# Design review: a nanobody against a Henriciella mobilis L7/L12 domain protein

The target was the ribosomal protein L7/L12 C-terminal domain-containing protein from Henriciella mobilis.

Target sequence: MDVYFETIAQTPVLITLAAVALVAYWFGKASGGPAPDRAQEQADIARATRSLTANQKMQIDAAIDARRKIEAIRIMRGATGLGLKQSKEAVDARIRERDLTDKA

Starting nanobody, numbered sequentially along the chain: QVQLQESGGGLVQAGGSLRLSCAASGTINSIYLAGWYRQAPGKEREFVATISSTGRMDYADSVKGRFTISRDNAKNTVYLQMNSLKPEDTAVYYCAVPLRSDLSKVYWGQGTQVTVSS

In silico complex, binder last:
């Protein structure tokens, strides 16, 4: 058997493995690139908001509808453990969500 | 002081419809916000819909286009029209009304069972 054929067969495998590794590295790097702080912050807020009990969600919505936004933020902060800024962002997102779902 | 009574639950085949009612009584002049929540076996109670005193409505994504919340202020009653029911909608449905004067208080009904068979 010709050594040249063995070398050629192994070379495509190595190039393929290198290409797969390079693509996986770029996907990993792109996924964790310079913008992840904002995306991660939004994911953390969404996760914390999903942990709200039904009672807490109703209290927050009630405070929003009573135009008592500061109270809504206080309830959000106490229920989720988010900081003040993140709690305000969570309440703002809930207000926008409710406005966007009003289609008719 | 505020008592909520749900009604209209029952057994229905998939694709069917039910209308739930929540009548508020006691020391309440009007409902400024009302909501429907549901709890399936082994799951936490989850949001379904809310309606405000101005008529602003909000729905969970899983029920949009199938469920309609409405209210009759004269009767202090809130309704949930449930269409195109799925087995996944099987749950105990609860009505909730927060107290405007004390936001720490939310009144809940006892619940009404909705069972959707396939």
């Amino acid at each position: 058997m010709d050594v040249y054929f063995e070398t050629i067969a192994q070379t495509p495998v190595l190039i393929t493995l290198a290409a797969v590794a390079l693509v996986a590295y770029w996907f990993g790097k792109a996924s964790g690139g310079p913008a992840p702080d904002r995306a991660q912050e939004q994911a953390d807020i969404a996760r914390a908001t999903r942990s709200l009990t039904a009672n807490q969600k109703m209290q927050i919505d009630a405070a929003i509808d009573a135009r008592r936004k500061i109270e809504a933020i206080r309830i959000m902060r106490g229920a989720t453990g988010l900081g003040l800024k993140q709690s305000k962002e969570a309440v703002d997102a809930r207000i926008r969500e409710r406005d966007l779902t009003d289609k008719a | 002081q505020v008592q909520l009574q749900e009604s209209g639950g029952g057994l229905v085949q998939a694709g069917g419809s039910l209308r739930l009612s929540c009548a508020a009584s006691g020391t309440i002049n009007s409902i400024y916000l009302a909501g429907w929540y549901r709890q399936a076996p082994g799951k936490e109670r989850e949001f379904v819909a809310t309606i405000s005193s101005t008529g602003r409505m909000d729905y969970a994504d899983s029920v949009k286009g199938r469920f309609t919340i409405s209210r009759d202020n004269a009767k202090n009653t809130v309704y949930l029209q449930m269409n195109s029911l799925k087995p996944e909608d099987t749950a105990v449905y609860y009505c909730a009304v927060p107290l405007r004067s004390d936001l720490s208080k939310v009144y809940w009904g006892q619940g009404t069972q909705v069972t959707v068979s396939s």

All structures and binding outcomes here were predicted from modeled complexes, and none was measured.

## CDR3 and CDR1 over target Ala62

Trial 1 made p.Pro98Leu in CDR3, where the proline lay against target Met58 and Ala62. The result was likely a far poorer binder than the parent, the starting nanobody. No reliable binding arrangement emerged, perhaps because leucine fitted this spot badly.

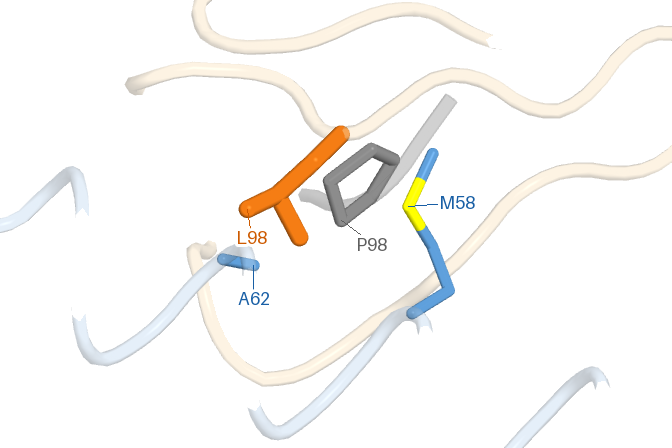
Binder p.Pro98Leu overlaid on the parent's pose, with the old side chain gray, the new one orange, and target Met58 and Ala62 blue. Only one of the repeated predictions is pictured each time, with dashes for its possible hydrogen bonds; the text follows the consensus of the predictions, so the two can differ.

Trial 2 combined p.Tyr32Gln/p.Asp58Glu/p.Leu103Arg. In CDR1, Tyr32 touched target Ala62, Asp65 and Ala66, hydrogen-bonding to the Ala62 backbone. CDR2's Asp58 formed a salt bridge with target Arg94 and a hydrogen bond to Thr101, while CDR3's Leu103 covered target Ala62, Ala63, Arg68 and Glu71. The model said the set weakened the interface, and it could not place the binder with confidence. Polar replacements may have covered the alanines poorly, but no mutation was isolated.

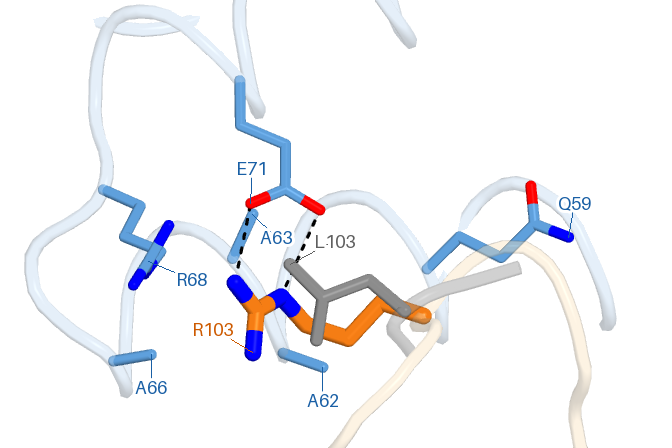
Binder p.Leu103Arg near target Ala62, Ala63, Arg68 and Glu71.

Trial 3, p.Tyr32Phe/p.Arg100Ala, removed the tyrosine's hydroxyl and a CDR3 arginine that grazed target Ala66 and Arg68. The pair had a roughly neutral influence on predicted binding and was not kept. Binder Phe32 retained the ring's packing without the hydrogen bond, suggesting that bond was dispensable.

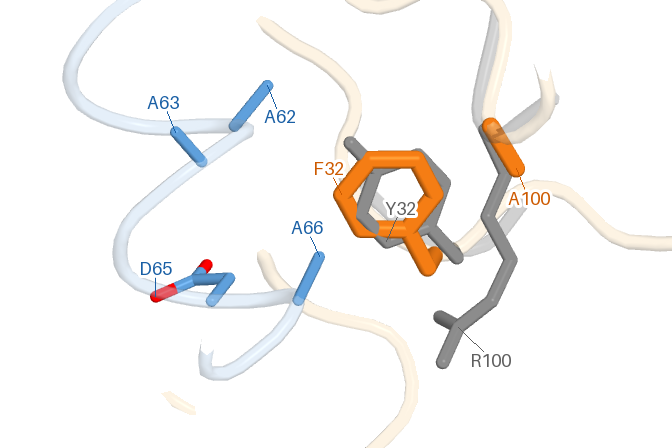
Binder p.Tyr32Phe/p.Arg100Ala with target Ala62, Ala63, Asp65 and Ala66.

## The helix face from target Met58 to Asp65

Trial 4 made p.Ser52Asn in CDR2, where the serine only just reached target Asp65. This was likely a better binder, and it became the parent. Binder Asn52 rested against Asp65, so its longer polar side chain probably closed a gap.

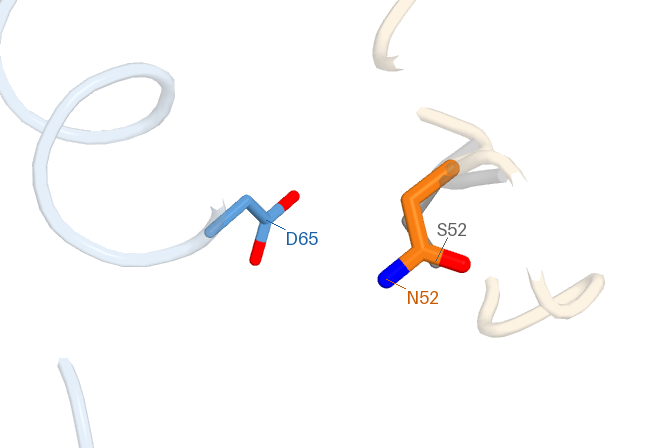
Binder p.Ser52Asn beside target Asp65.

Trial 5 combined p.Leu33Pro/p.Ala34Tyr/p.Tyr59Asn. CDR1's Leu33 sat against target Met58, Asp61 and Ala62, while binder Ala34 and Tyr59 brushed target Met58 and Thr101, respectively. The model said the interface was greatly weakened and offered no dependable complex. Proline may have distorted CDR1, or the new tyrosine may have crowded it.

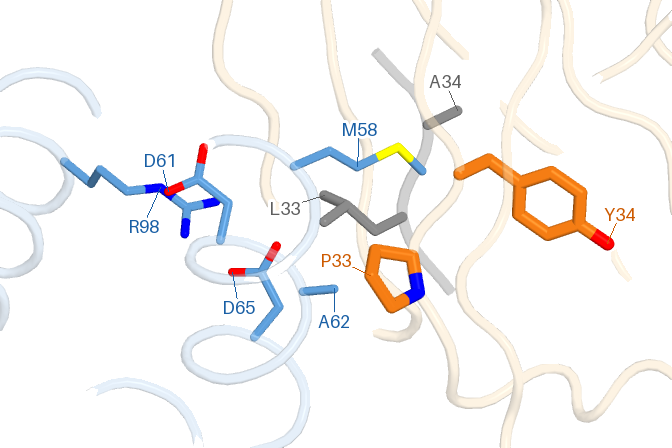
Binder p.Leu33Pro/p.Ala34Tyr near target Met58, Asp61 and Ala62.

Trial 6, p.Pro98Ile, again replaced the proline over target Met58 and Ala62. Its predicted influence on binding was about neutral, and the parent stayed. Isoleucine kept both contacts. Binder Asn52 gained a hydrogen bond to target Asp65, while binder Leu103 slipped off target Ala62 and Ala63. Given leucine's result, side-chain shape seemed to matter more here than size.

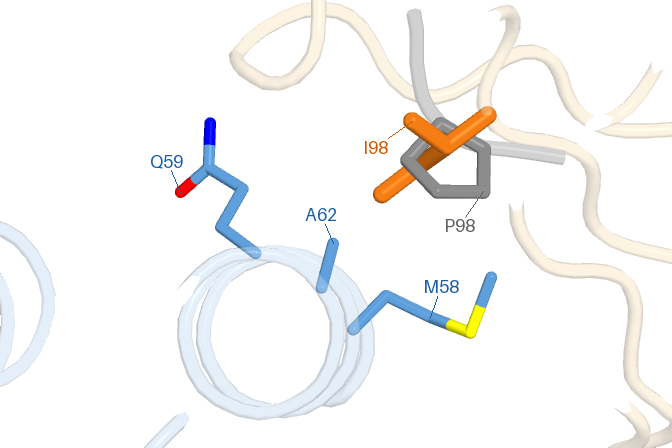
Binder p.Pro98Ile with target Met58, Gln59 and Ala62.

Trial 7, p.Leu33Val/p.Asn52Glu, shortened the leucine over target Met58, Asp61 and Ala62 and replaced the asparagine beside target Asp65. The variant was likely a far poorer binder than the parent, and its placement was uncertain. Lost packing and repulsion between glutamate and Asp65 were both plausible causes.

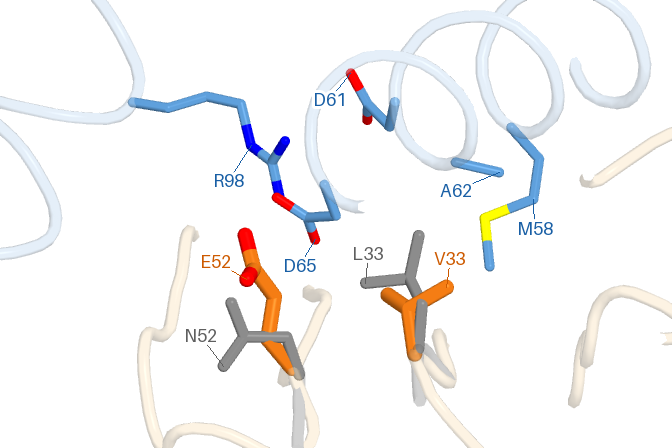
Binder p.Leu33Val/p.Asn52Glu overlaid on the parent's pose, near target Met58, Asp61, Ala62 and Asp65.

Trial 8 combined p.Tyr32Val/p.Thr50Asp/p.Leu103Arg. The tyrosine had covered target Ala62, Asp65 and Ala66, and the leucine Ala62 and Ala63, while CDR2's Thr50 skimmed target Met58, Asp61 and Arg98. The model indicated a much weaker interface and settled on no clear arrangement. An acid near target Asp61 and a base near target Arg68 could each have been repelled.

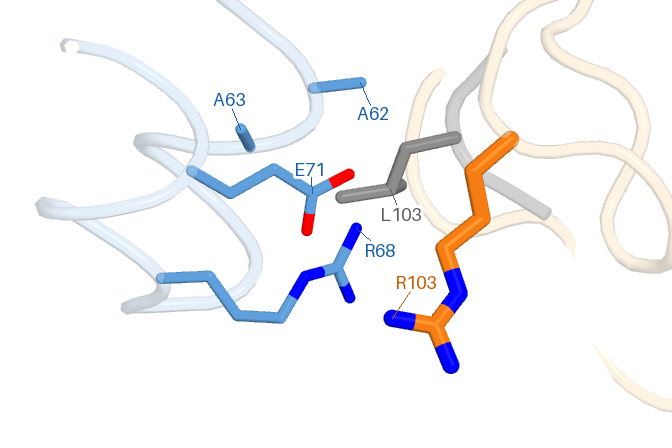
Binder p.Leu103Arg with target Ala62, Ala63, Arg68 and Glu71.

Trial 9, p.Tyr32Arg/p.Ala34Asn/p.Gly35Val, changed the same tyrosine and two small CDR1 residues in faint contact with target Met58. The set was predicted to strongly disfavor binding, and no trustworthy complex resulted. Larger side chains at binder positions 34 and 35 may have disturbed the surface receiving Met58.

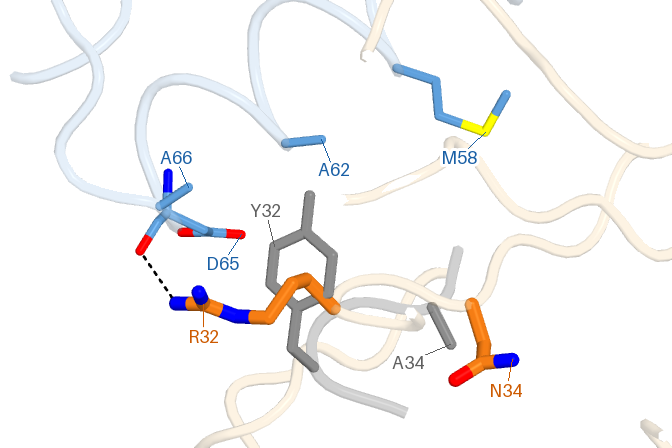
Binder p.Tyr32Arg/p.Ala34Asn near target Met58, Ala62, Asp65 and Ala66.

Trial 10 made p.Asn52Pro at the CDR2 contact with target Asp65. It was likely a far poorer binder than the parent. Proline hardly reached Asp65, and binder Tyr32 also lost its packing there. New contacts from binder Asp58 to target Arg98 and binder Val106 to target Gln59 evidently did not compensate. Proline lacks a hydrogen-bond donor and may also have bent the loop.

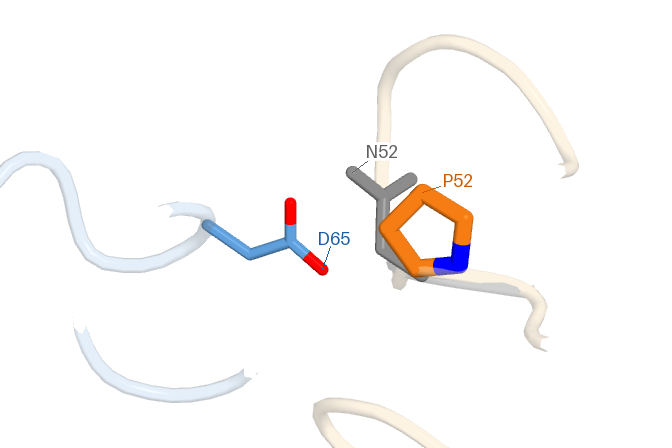
Binder p.Asn52Pro beside target Asp65, with the parent overlaid on the new pose.

Trial 11 combined p.Leu33Lys/p.Met57Thr/p.Arg100Pro. The leucine had covered target Met58, Asp61 and Ala62, the CDR2 methionine grazed target Thr101 and Asp102, and the arginine grazed target Arg68. The model said the interface was much weaker and left the binder's position unresolved. Burying a lysine or stiffening CDR3 could have been responsible.

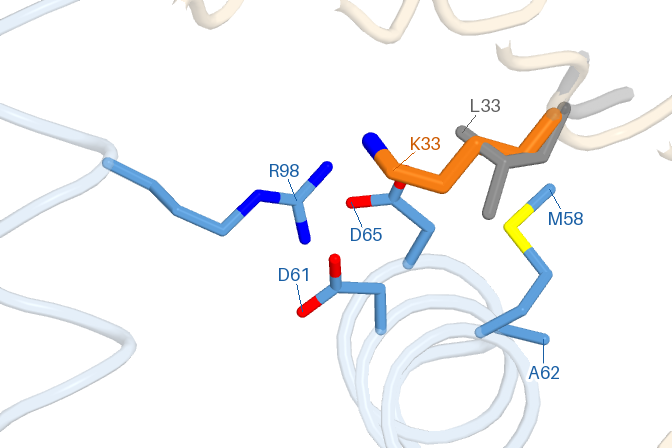
Binder p.Leu33Lys overlaid on the parent's pose, near target Met58, Asp61, Ala62 and Asp65.

Trial 12, p.Leu33Ala, changed that leucine alone. The mutation was predicted to disfavor binding. Alanine scarcely reached target Met58 and Ala62, salt bridges to target Arg94 and Asp99 disappeared, and the binder's own Asp102 approached the like-charged target Glu71. Leucine's bulk therefore seemed to help seat the wider interface.

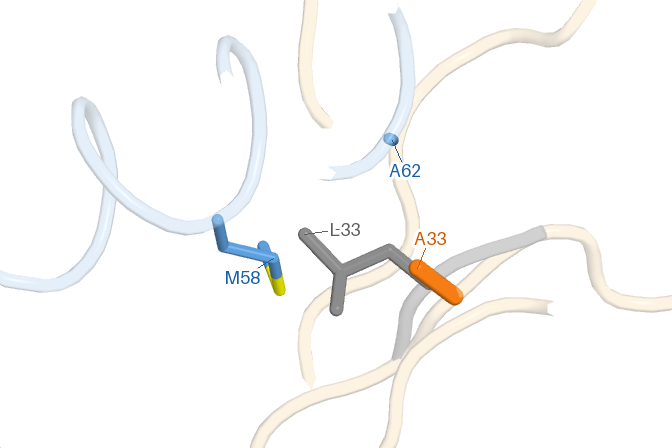
Binder p.Leu33Ala with target Met58 and Ala62, the parent overlaid on the new pose.

## CDR2 and the target helix around Arg98

Trial 13, p.Asn52Arg, again replaced the asparagine against target Asp65. The variant was likely on par with the parent and was not kept. Arginine formed salt bridges with target Asp65 and Asp102 but also pressed against target Arg98, whose positive charge may have offset the gain.

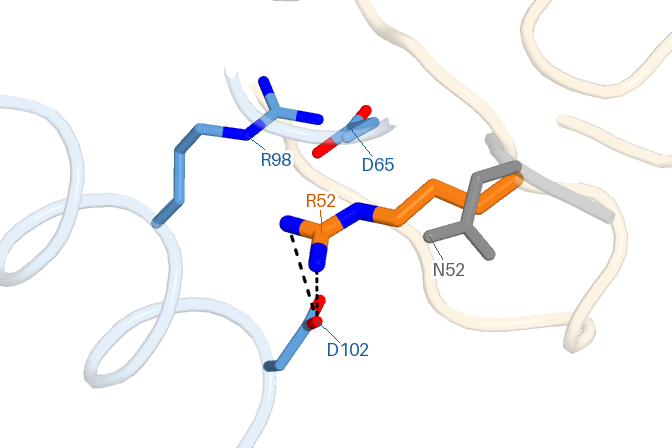
Binder p.Asn52Arg among target Asp65, Arg98 and Asp102.

Trial 14 combined p.Thr50Asn/p.Met57Tyr/p.Leu103Tyr. The two CDR2 residues had lightly touched the target around Asp61 and Thr101, respectively, and the leucine lay on target Ala62 and Ala63. The model said the set greatly weakened the interface. Yet the asparagine hydrogen-bonded to target Asp61 and Arg98, binder Tyr57 engaged target Thr101, and binder Tyr103 reached target Arg68 and Glu71. Binder Tyr32 and Arg45 lost packing, but the contacts did not explain so large a decline.

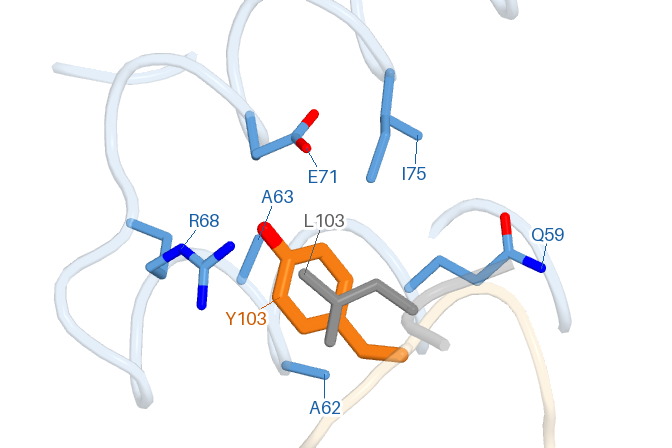
Binder p.Leu103Tyr near target Ala62, Ala63, Arg68 and Glu71.

Trial 15, p.Tyr32Phe/p.Arg56Lys, changed the tyrosine bonded to target Ala62 and a CDR2 arginine salt-bridged to target Asp99 and Asp102. The pair favored predicted binding, and this design became the parent. The phenylalanine kept only its packing against Ala62. The lysine retained the Asp99 bridge and lay along target Arg98, Asp99 and Asp102. Its smaller charged group may have suited this mixed-charge patch, although it was never tested alone.

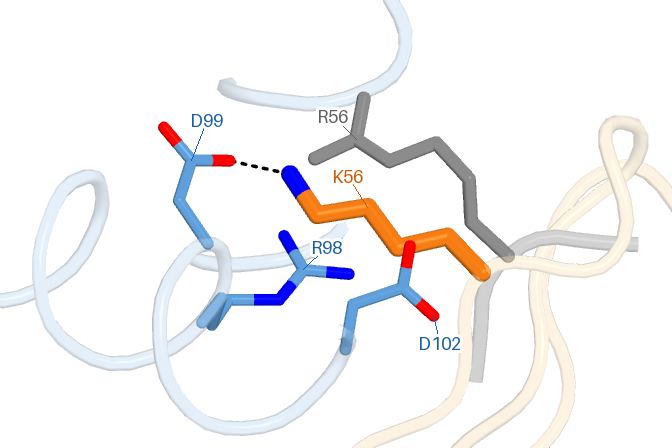
Binder p.Arg56Lys with target Arg98, Asp99 and Asp102.

Trial 16 combined p.Thr50Arg/p.Tyr59Arg/p.Ala96Val. The threonine had skimmed target Met58, Asp61 and Arg98, the tyrosine brushed target Thr101, and CDR3's Ala96 touched target Met58. The result was likely a poorer binder than the parent. Valine kept its contact, and binder Arg59 found no steady partner. Binder Arg50 paired with target Asp61 but approached target Arg94 and Arg98, while binder Asp58 switched its salt bridge from Arg94 to Arg98. Crowded positive charge was a possible cause.

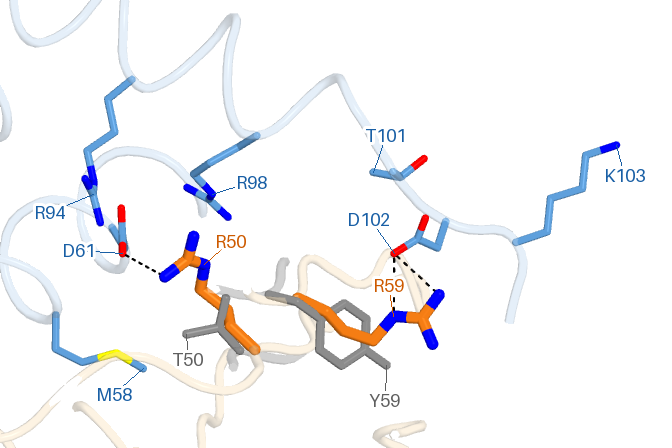
Binder p.Thr50Arg/p.Tyr59Arg near target Asp61, Arg94, Arg98 and Thr101.

## CDR3 and the surface from target Gln59 to Glu71

Trial 17 combined p.Phe32His/p.Leu103Phe/p.Ser104Phe. Binder Phe32 had touched target Ala62, the leucine covered target Ala62, Ala63, Ala66 and Arg68, and the serine's backbone hydrogen-bonded to target Gln59. The model said the set strengthened the interface, and it was kept. Binder Phe104 spread across target Gln59, Ala62, Ala63, Ala66, Arg68 and Glu71, and both new phenylalanines made backbone hydrogen bonds to Gln59. Binder His32 only grazed target Asp65, which gained packing from binder Leu33 and a hydrogen bond from binder Asn52. The ring at 104 plausibly took over and extended the role of Leu103, though no mutation could be credited alone.

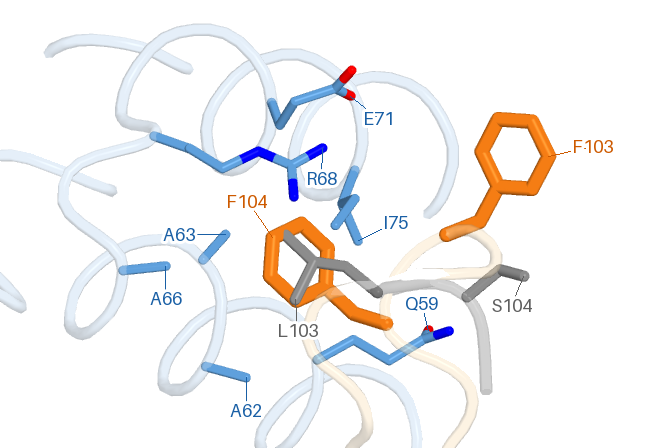
Binder p.Leu103Phe/p.Ser104Phe with target Gln59, Ala62, Ala63, Ala66, Arg68 and Glu71.

## The interface as a whole

The best design carried p.Tyr32His/p.Ser52Asn/p.Arg56Lys/p.Leu103Phe/p.Ser104Phe. It was predicted to bind far better than the starting nanobody, through a confidently modeled interface.

Final sequence: QVQLQESGGGLVQAGGSLRLSCAASGTINSIHLAGWYRQAPGKEREFVATINSTGKMDYADSVKGRFTISRDNAKNTVYLQMNSLKPEDTAVYYCAVPLRSDFFKVYWGQGTQVTVSS

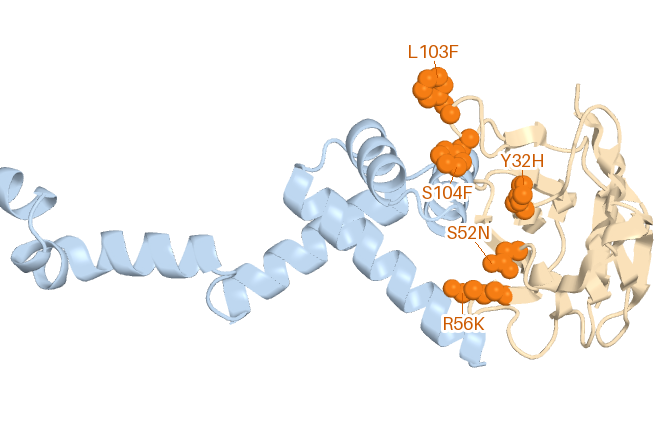
The final complex, with the target pale blue, the binder pale orange and side chains differing from the start as orange spheres.

The predictions favored close hydrophobic cover of target Met58 and Ala62, with leucine at binder position 33 and proline or isoleucine at 98. Binder Tyr37, Arg45, Ala96, Val106 and Trp108 completed the surface over target Ala54, Asn55 and Met58. Phenylalanines at binder positions 103 and 104 were favored as part of a set, while position 32 accepted several rings.

Around this core, the predictions favored asparagine at binder position 52 facing target Asp65, with arginine about equal. The best design also paired binder Lys56 with target Asp99 and kept binder Asp58 against target Arg94.

The clearest binder changes to avoid were alanine at 33, proline at 52 and leucine at 98, each disfavored alone. On the weaker evidence of combined mutations, the predictions also favored keeping 34 and 35 small, retaining threonine at 50, and avoiding an acid at 52 or arginine at 103.